Side-chain replacements in a minibinder against a DUF4468 domain-containing protein

The target is a DUF4468 domain-containing protein from a Flavobacteriales bacterium.

Target sequence: MRGLILLCSLAGTFGLRAQADSTQALMITTAYSLPLSRTQVIERAQQAWAQTFGREPGASLGPADERPDHLEGSAHFNFRSKDITGREETMGRVSYRVRIIATNGGCEVSIGPFRHTGNRSAMRGGTDLGVITAGGPAARRPPGLSARTASGLLAEIRALARQKGEGLLRNFGALLRTAP

Starting binder sequence: SASDRGFSAEAQAKYSMVLNEIHGMFMRLYERLKNGEGDPAENRRLMRELDRIEKALDRTETDEEVEAVHQEALAFARAHSGVFREELAVLEAG

The predicted pose of the binder on its target:
Amino acid sequence: MRGLILLCSLAGTFGLRAQADSTQALMITTAYSLPLSRTQVIERAQQAWAQTFGREPGASLGPADERPDHLEGSAHFNFRSKDITGREETMGRVSYRVRIIATNGGCEVSIGPFRHTGNRSAMRGGTDLGVITAGGPAARRPPGLSARTASGLLAEIRALARQKGEGLLRNFGALLRTAP
Amino acid sequence: SASDRGFSAEAQAKYSMVLNEIHGMFMRLYERLKNGEGDPAENRRLMRELDRIEKALDRTETDEEVEAVHQEALAFARAHSGVFREELAVLEAG
């Protein structure tokens, strides 16, 4: 076991956790520091949400009422492999959750798990890769895909998910710093 | 230790299946809230319970613990089978 690096903080260990346990679901997390009260942080997060995660395909906001320091929802992005042609059954969507927890002095944001569902209208039906792990092979190889093909699709989806999540977090952070 | 949980291959597959169905149940509840289906307060309560189950799954370290969370997810889906019919079918088959 490479039991080396402890999980000292969600944001601070994001990359280390991905290295240490590739079998866990891919999660993209970060934390933001702001010189604001929890109430002010959540208010800004709600405004930033509307301009970032809320504009994503399929965006849906979850309930906010009983945990006033939490904001959560879901969205997706469309997927079509650039590297692997002729696998129309694997075109489809990658859905994800977004969770924000405000505290005095900042907030934590997590994006994930990511879940791939295939194109149900394809001639052979859809082929689902399911929950996307942070690395390694799929926990279960989908029927009709070789291990190499499944690994290639997973790698492609991981890269797209990281790119999407990092871009969203960059924009969200910029909006958090903007006074209302 | 969370990085190399010591799961058997079977438990790893079960972990992934349970997480996949928990995610599906979240997506279904988000859709219900978006469409105004069902009681909003009940849907929110269900999302909080799902969150508890997901956190329990994330904390699993042994095959036995994964199986215990599988049973929690299964019981949850059964209690609300009118909402989670497809997820229940997968959880029961696993």
């Amino acid at each position: 076991m490479r039991g080396l690096i402890l999980l000292c903080s969600l944001a601070g260990t994001f990359g280390l956790r991905a290295q240490a346990d590739s079998t866990q679901a891919l999660m993209i997390t970060t934390a933001y520091s702001l010189p604001l009260s929890r109430t002010q942080v959540i208010e800004r997060a709600q405004q930033a949400w509307a301009q970032t995660f809320g504009r994503e395909p399929g965006a849906s906001l979850g309930p906010a009422d009983e945990r006033p320091d939490h904001l959560e929802g879901s969205a997706h992005f469309n997927f079509r492999s650039k590297d692997i042609t002729g696998r129309e059954e694997t075109m489809g969507r990658v859905s994800y959750r977004v969770r924000i927890i405000a505290t005095n002095g900042g907030c934590e944001v997590s994006i994930g798990p990511f879940r791939h569902t295939g194109n149900r209208s394809a001639m052979r039906g859809g082929t689902d890769l399911g929950v996307i792990t942070a690395g390694g092979p799929a926990a279960r190889r989908p029927p009709g895909l070789s291990a190499r093909t499944a690994s290639g699709l997973l790698a492609e989806i991981r890269a797209l998910a990281r790119q999407k999540g990092e871009g969203l977090l960059r924009n969200f952070g910029a909006l958090l710093r903007t006074a209302p | 230790s969370a990085s190399d949980r010591g799961f058997s291959a079977e438990a790893q597959a079960k972990y992934s299946m349970v997480l996949n169905e928990i995610h599906g149940m979240f997506m279904r509840l988000y859709e219900r809230l978006k469409n105004g289906e069902g009681d909003p307060a009940e849907n929110r309560r269900l999302m909080r319970e799902l969150d508890r189950i997901e956190k329990a799954l994330d904390r699993t370290e042994t095959d036995e613990e994964v199986e215990a969370v599988h049973q929690e997810a299964l019981a949850f889906a059964r209690a609300h089978s009118g909402v989670f019919r497809e997820e229940l079918a997968v959880l029961e088959a696993g």

All structures and binding effects described here are computed estimates that await experimental testing.

1. Once A2S/M27F is introduced into the starting binder, its predicted interaction with the target strengthens. M27, in helix 1, lies against target S74 and R97, and loop residue A2 grazes target Q24. Neither F27 nor S2 holds a consistent contact, so the contacts do not explain the gain. This variant becomes the template, the best design so far and the basis for further replacements.

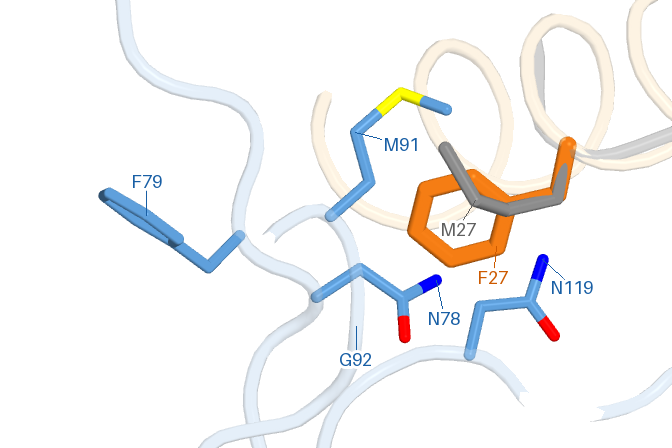
M27F near target N78, F79 and M91, with the old binder overlaid on the new pose (old side chain gray, new one orange, target residues blue). Each close-up shows one of several predicted models, with close polar atoms joined by dashes; only those that persist from model to model count as bonds in the text.

2. Introducing N20M/F27W/D58E into the template greatly decreases its predicted affinity. N20 and F27 in helix 1 and D58 in helix 2 have no persistent target partners, and the variant cannot be placed reliably. The bulkier tryptophan may fit poorly, but its effect is not separable from the others. The template is retained.

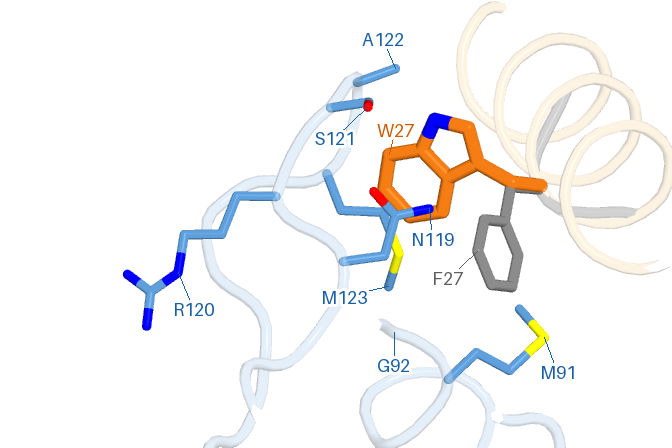
F27W, overlaid on the template's pose, near target M91, G92 and N119.

3. On this prediction, Y30R/E31I would make binding much weaker. Neither helix 1 position engages the target steadily in the template, and the variant's orientation is uncertain. Trading an aromatic ring for a cation while removing an acid makes this stretch more positive, which may be unfavorable.

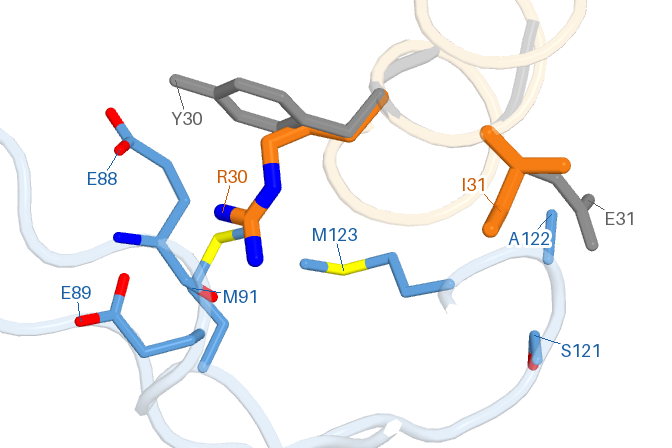
Y30R/E31I, overlaid on the template's pose, near target E88, M91 and A122.

4. Note on F26M/E31G/K34E: predicted binding goes down sharply. These helix 1 residues lack stable contacts beforehand, and no dependable arrangement emerges afterward. Possible causes include the lost ring at 26, a helix-loosening glycine at 31 and the reversed charge at 34.

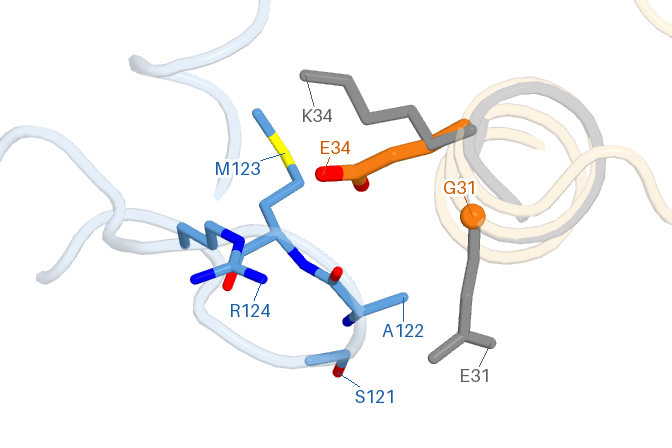
K34E and E31G, overlaid on the template's pose, near target S121, M123 and R124.

5. The E10D/N20F/E54K variant is expected to bind the target far worse. It shortens an acid and turns a polar amide into an aromatic group in helix 1, and reverses a charge in helix 2. With no lasting contacts at these template positions and no trustworthy model of the new complex, the cause remains open.

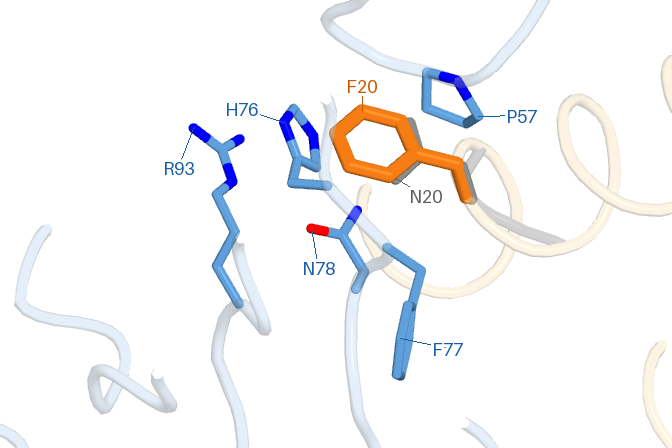
N20F, overlaid on the template's pose, near target P57, F77 and N78.

6. Assuming the binder acquires S1H/A9D/F27V, the modelled complex is much less stable. Terminal S1 and helix 1 residues A9 and F27 have no regular partners, and the variant finds no well-defined placement. Aspartate and valine both favor helices less than the residues they replace, which could unsettle helix 1.

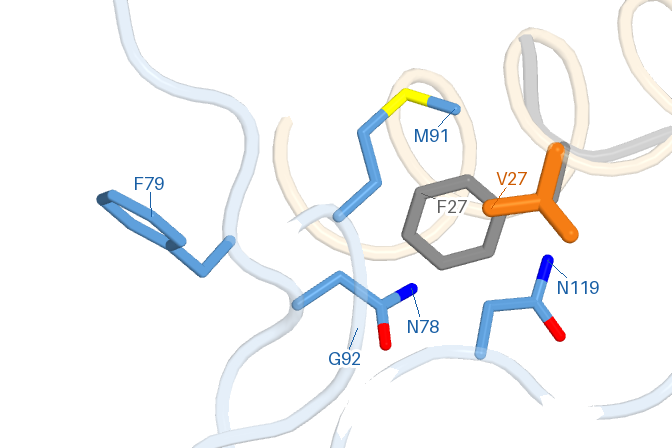
F27V, overlaid on the template's pose, near target F79, M91 and G92.

7. Once E10L/F26Q/D58F is introduced, the computed interaction weakens greatly. An acid on each of helices 1 and 2 becomes hydrophobic, while the aromatic F26 becomes polar. Contacts offer no explanation, since none persists at these template positions and the variant's binding mode is unresolved.

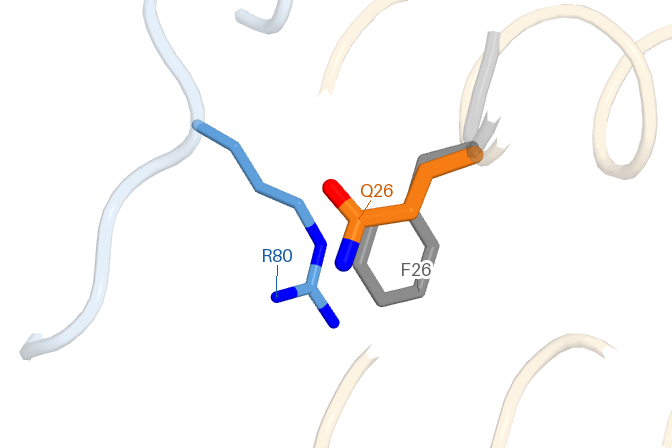
F26Q, overlaid on the template's pose, near target R80.

8. Introducing R5I/E54D markedly decreases the predicted affinity. Neither loop residue R5 nor helix 2 residue E54 touches the target consistently, and the variant cannot be positioned with confidence. Aspartate keeps the negative charge with less reach, whereas isoleucine removes a positive charge, and either could matter.

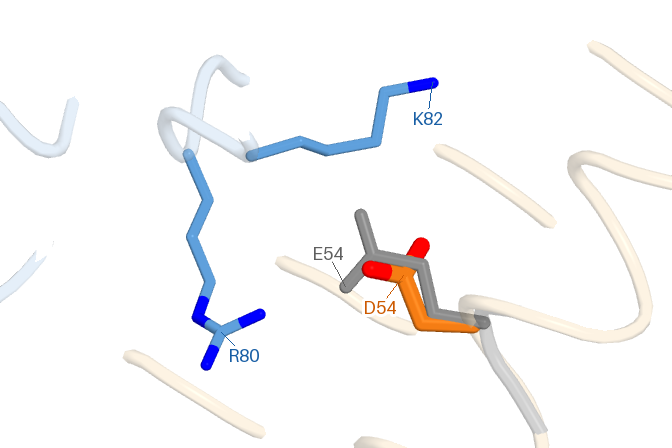
E54D, overlaid on the template's pose, near target R80 and K82.

9. On this prediction, Y30E/E37S/D58E would make binding weaker. The original residues have no settled contacts. In the variant the binder shifts, bringing its E31 against target S121 and its E30 against target E88, M91 and A122. Binder E58 only brushes target K82, and loop residue S37 stays unengaged. Repulsion between binder E30 and target E88 plausibly contributes to the loss. The template still carries only A2S/M27F.

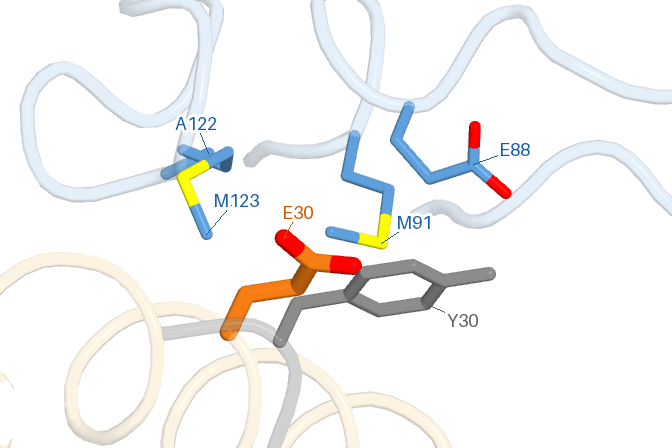
Y30E near target E88, M91, A122 and M123.

10. Note on F27L/E31K/V90A: computed binding falls steeply. The replacements remove a ring and reverse a charge in helix 1, and trim a side chain in helix 4. None of these positions has a firm contact in the template, and the new complex is too uncertain to single out a cause.

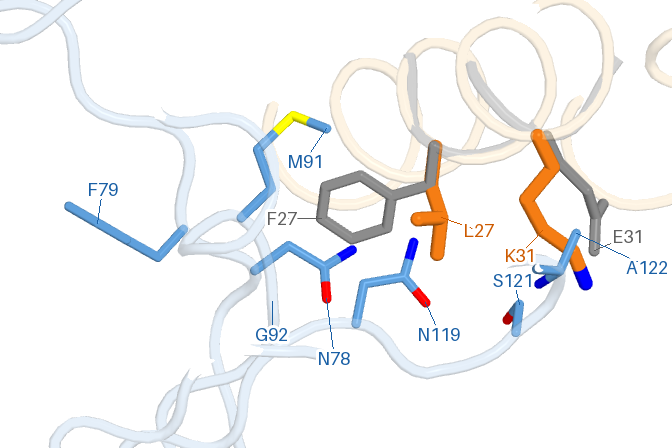
F27L and E31K, overlaid on the template's pose, near target F79, M91 and S121.

11. The Q12S/G24Y variant is predicted to bind much worse. Both positions lie in helix 1 without sustained target contacts, and the variant has no convincing placement. A tyrosine where there was no side chain could obstruct the helix's approach, although Q12S may also contribute.

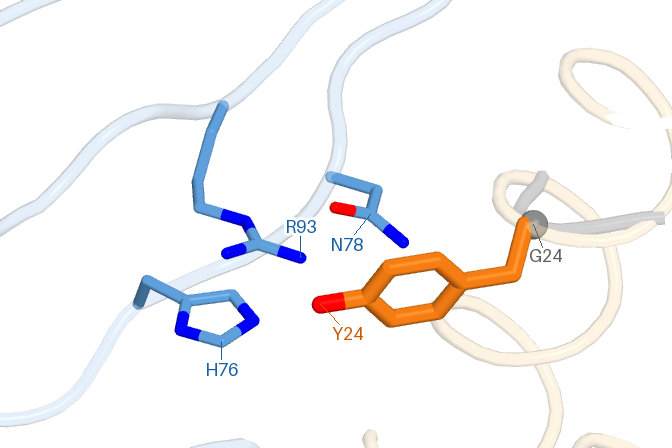
G24Y, overlaid on the template's pose, near target H76, N78 and R93.

12. Assuming the binder acquires A9N/F27H, the complex is expected to be far less stable. Neither helix 1 residue has a fixed partner beforehand, and the variant's contacts cannot be assigned. Histidine is more polar than phenylalanine, and asparagine suits a helix less than alanine, so either may be responsible.

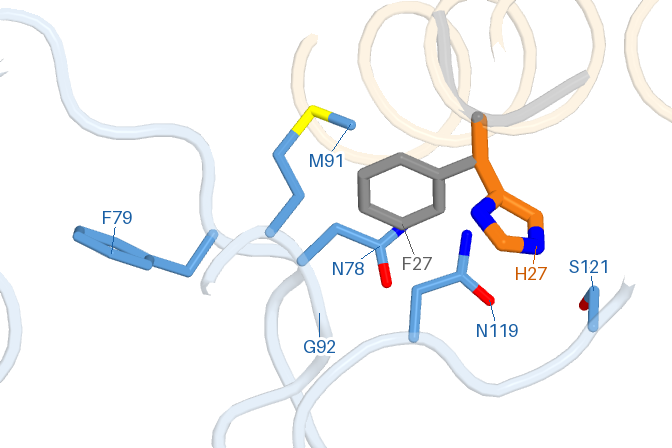
F27H, overlaid on the template's pose, near target N78, F79 and M91.

13. Once G6N/M47K/G94N is introduced, the predicted interaction strengthens greatly. Loop positions 6 and 94 and helix 2 position 47 make no consistent target contact before or after. The binder nevertheless shifts, so that its H23 hydrogen-bonds to the backbone of target R80, its F27 rests on target F79 and its Y30 meets target A122. The effect appears indirect, perhaps through stiffer loops or altered surface charge, and no single replacement can be credited. This variant becomes the template.

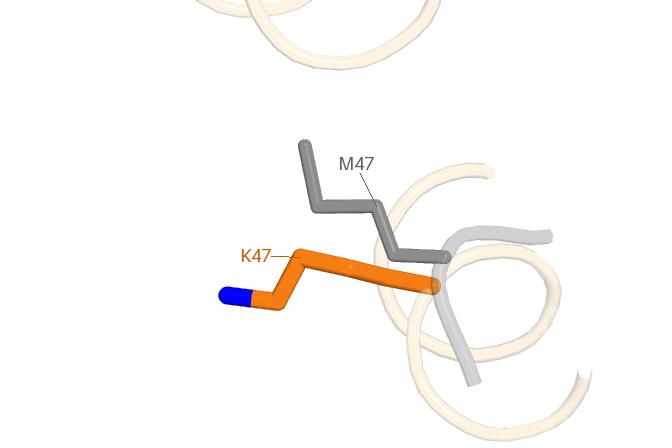
M47K, with no target residue close enough to be drawn.

14. Introducing S1Y/S2W into the new template greatly decreases its computed affinity. Both terminal serines lack steady partners. Binder Y1 now lies against target K82, A159, L160 and Q163 and hydrogen-bonds to target E156, while W2 packs against and hydrogen-bonds to target Q163. Binder S16 gains a hydrogen bond to target K164, and binder F27 and Y30 reach target N119. However, F27 leaves target N78 and F79, and Y30 leaves target M123, suggesting that the added contacts do not repay the disturbed central packing. The template is retained.

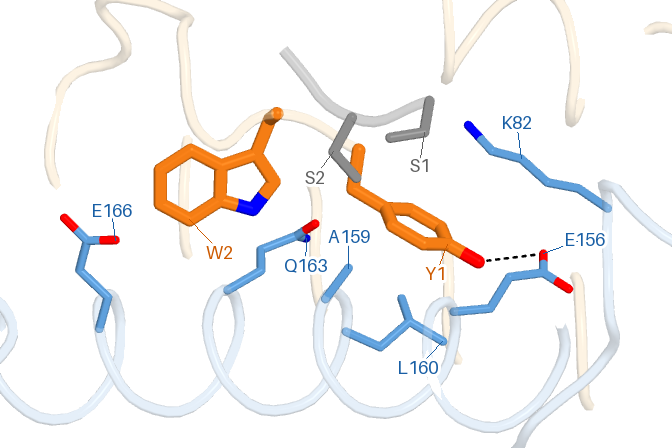
S1Y/S2W near target K82, E156, L160 and Q163, with the old binder overlaid on the new pose.

15. On this prediction, Q12A/F26Y/F27W would make binding far weaker. In the template, F26 leans on target R80, and F27 sits against target N78, F79, M91 and G92. The binder now moves, placing Y26 on target R97 and W27 on target S74 and S95, the surface used by the starting design. Binder H23 loses target F79 and R80, Y30 loses target A122, and A12 lacks the glancing contacts of Q12 with target Q163 and R170. The enlarged aromatic side chains may not fit the template's site.

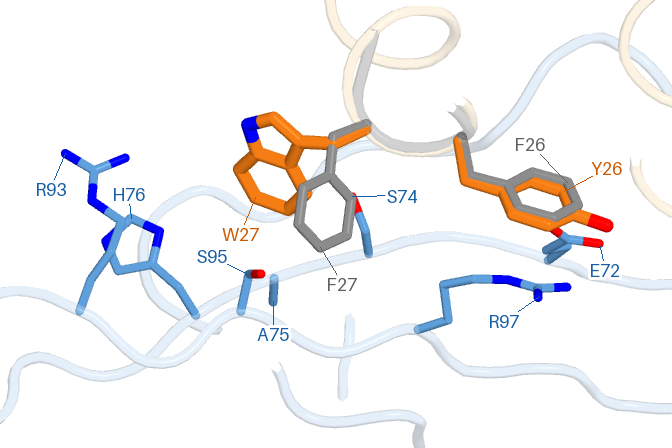
F27W and F26Y near target S74, S95 and R97, with the old binder overlaid on the new pose.

16. Note on S1K/F27E/E31D: predicted binding drops substantially. The binder shifts, and E27 rests on target N119 in place of the broad packing of F27. Whereas E31 only skims target S121 and A122, D31 hydrogen-bonds to target N119 and S121. Binder Y30 exchanges target A122 and M123 for E89, and binder K34 loses its hydrogen bond to the backbone of target R120. Position 1 remains unengaged. A carboxylate probably suits the nonpolar surface of target F79 and M91 poorly, and the template is retained.

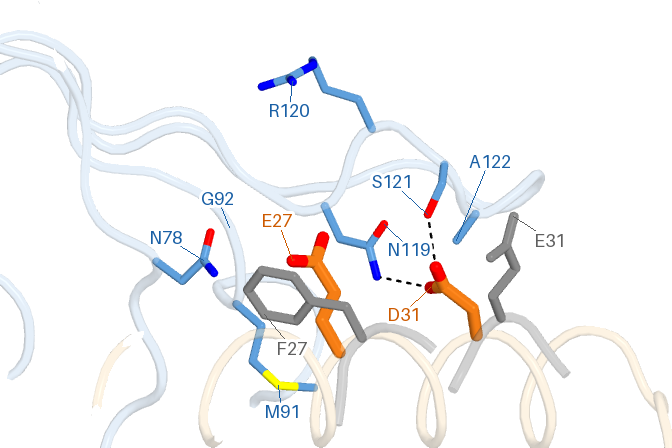
F27E and E31D near target M91, N119, S121 and A122.

The best design overall is variant 13, which carries A2S/G6N/M27F/M47K/G94N and is predicted to bind far better than the start, through a confidently modelled interface.

Final binder sequence: SSSDRNFSAEAQAKYSMVLNEIHGMFFRLYERLKNGEGDPAENRRLKRELDRIEKALDRTETDEEVEAVHQEALAFARAHSGVFREELAVLEAN

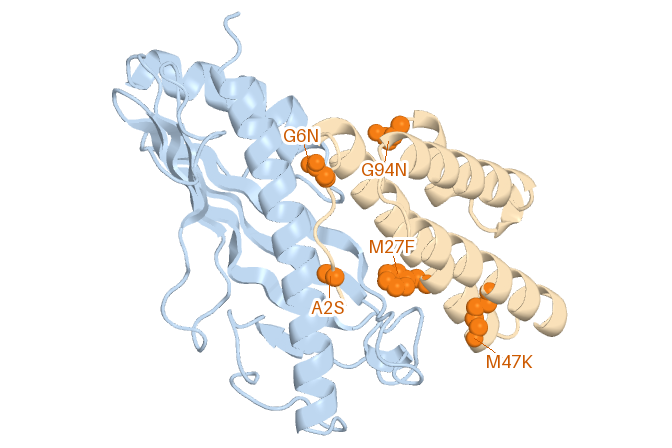
The whole final complex, with the target pale blue, the binder pale orange and side chains that differ from the start as orange spheres.

The predictions favor a binder whose helix 1 presents aromatic rings alongside hydrogen-bonding groups. Phenylalanine at 27 covers target N78, F79, M91 and G92, and phenylalanine at 26 lies on target R80. Tyrosine at 30 hydrogen-bonds to target E88 while contacting target M91, A122 and M123. Among the polar side chains, binder N20 hydrogen-bonds to target N78, H23 to the target backbone at N78 and R80, and K34 to the target backbone at R120 and S121. On helix 2, acids are favored: D51 and E54 form salt bridges with target R80, and D58 forms one with target K82. Binder N6, K47 and N94 are best kept together, although they lie outside the interface.

The predictions disfavor larger, smaller or more polar substitutes for F27, charged residues at 30, charge reversal at 34 or 54, and added bulk at 24 or the N-terminus. These preferences are inferences, because every variant combines replacements and H23 and D51 are never varied. Overall, the predictions favor preserving the packing of F27 and Y30 over adding contacts at its expense.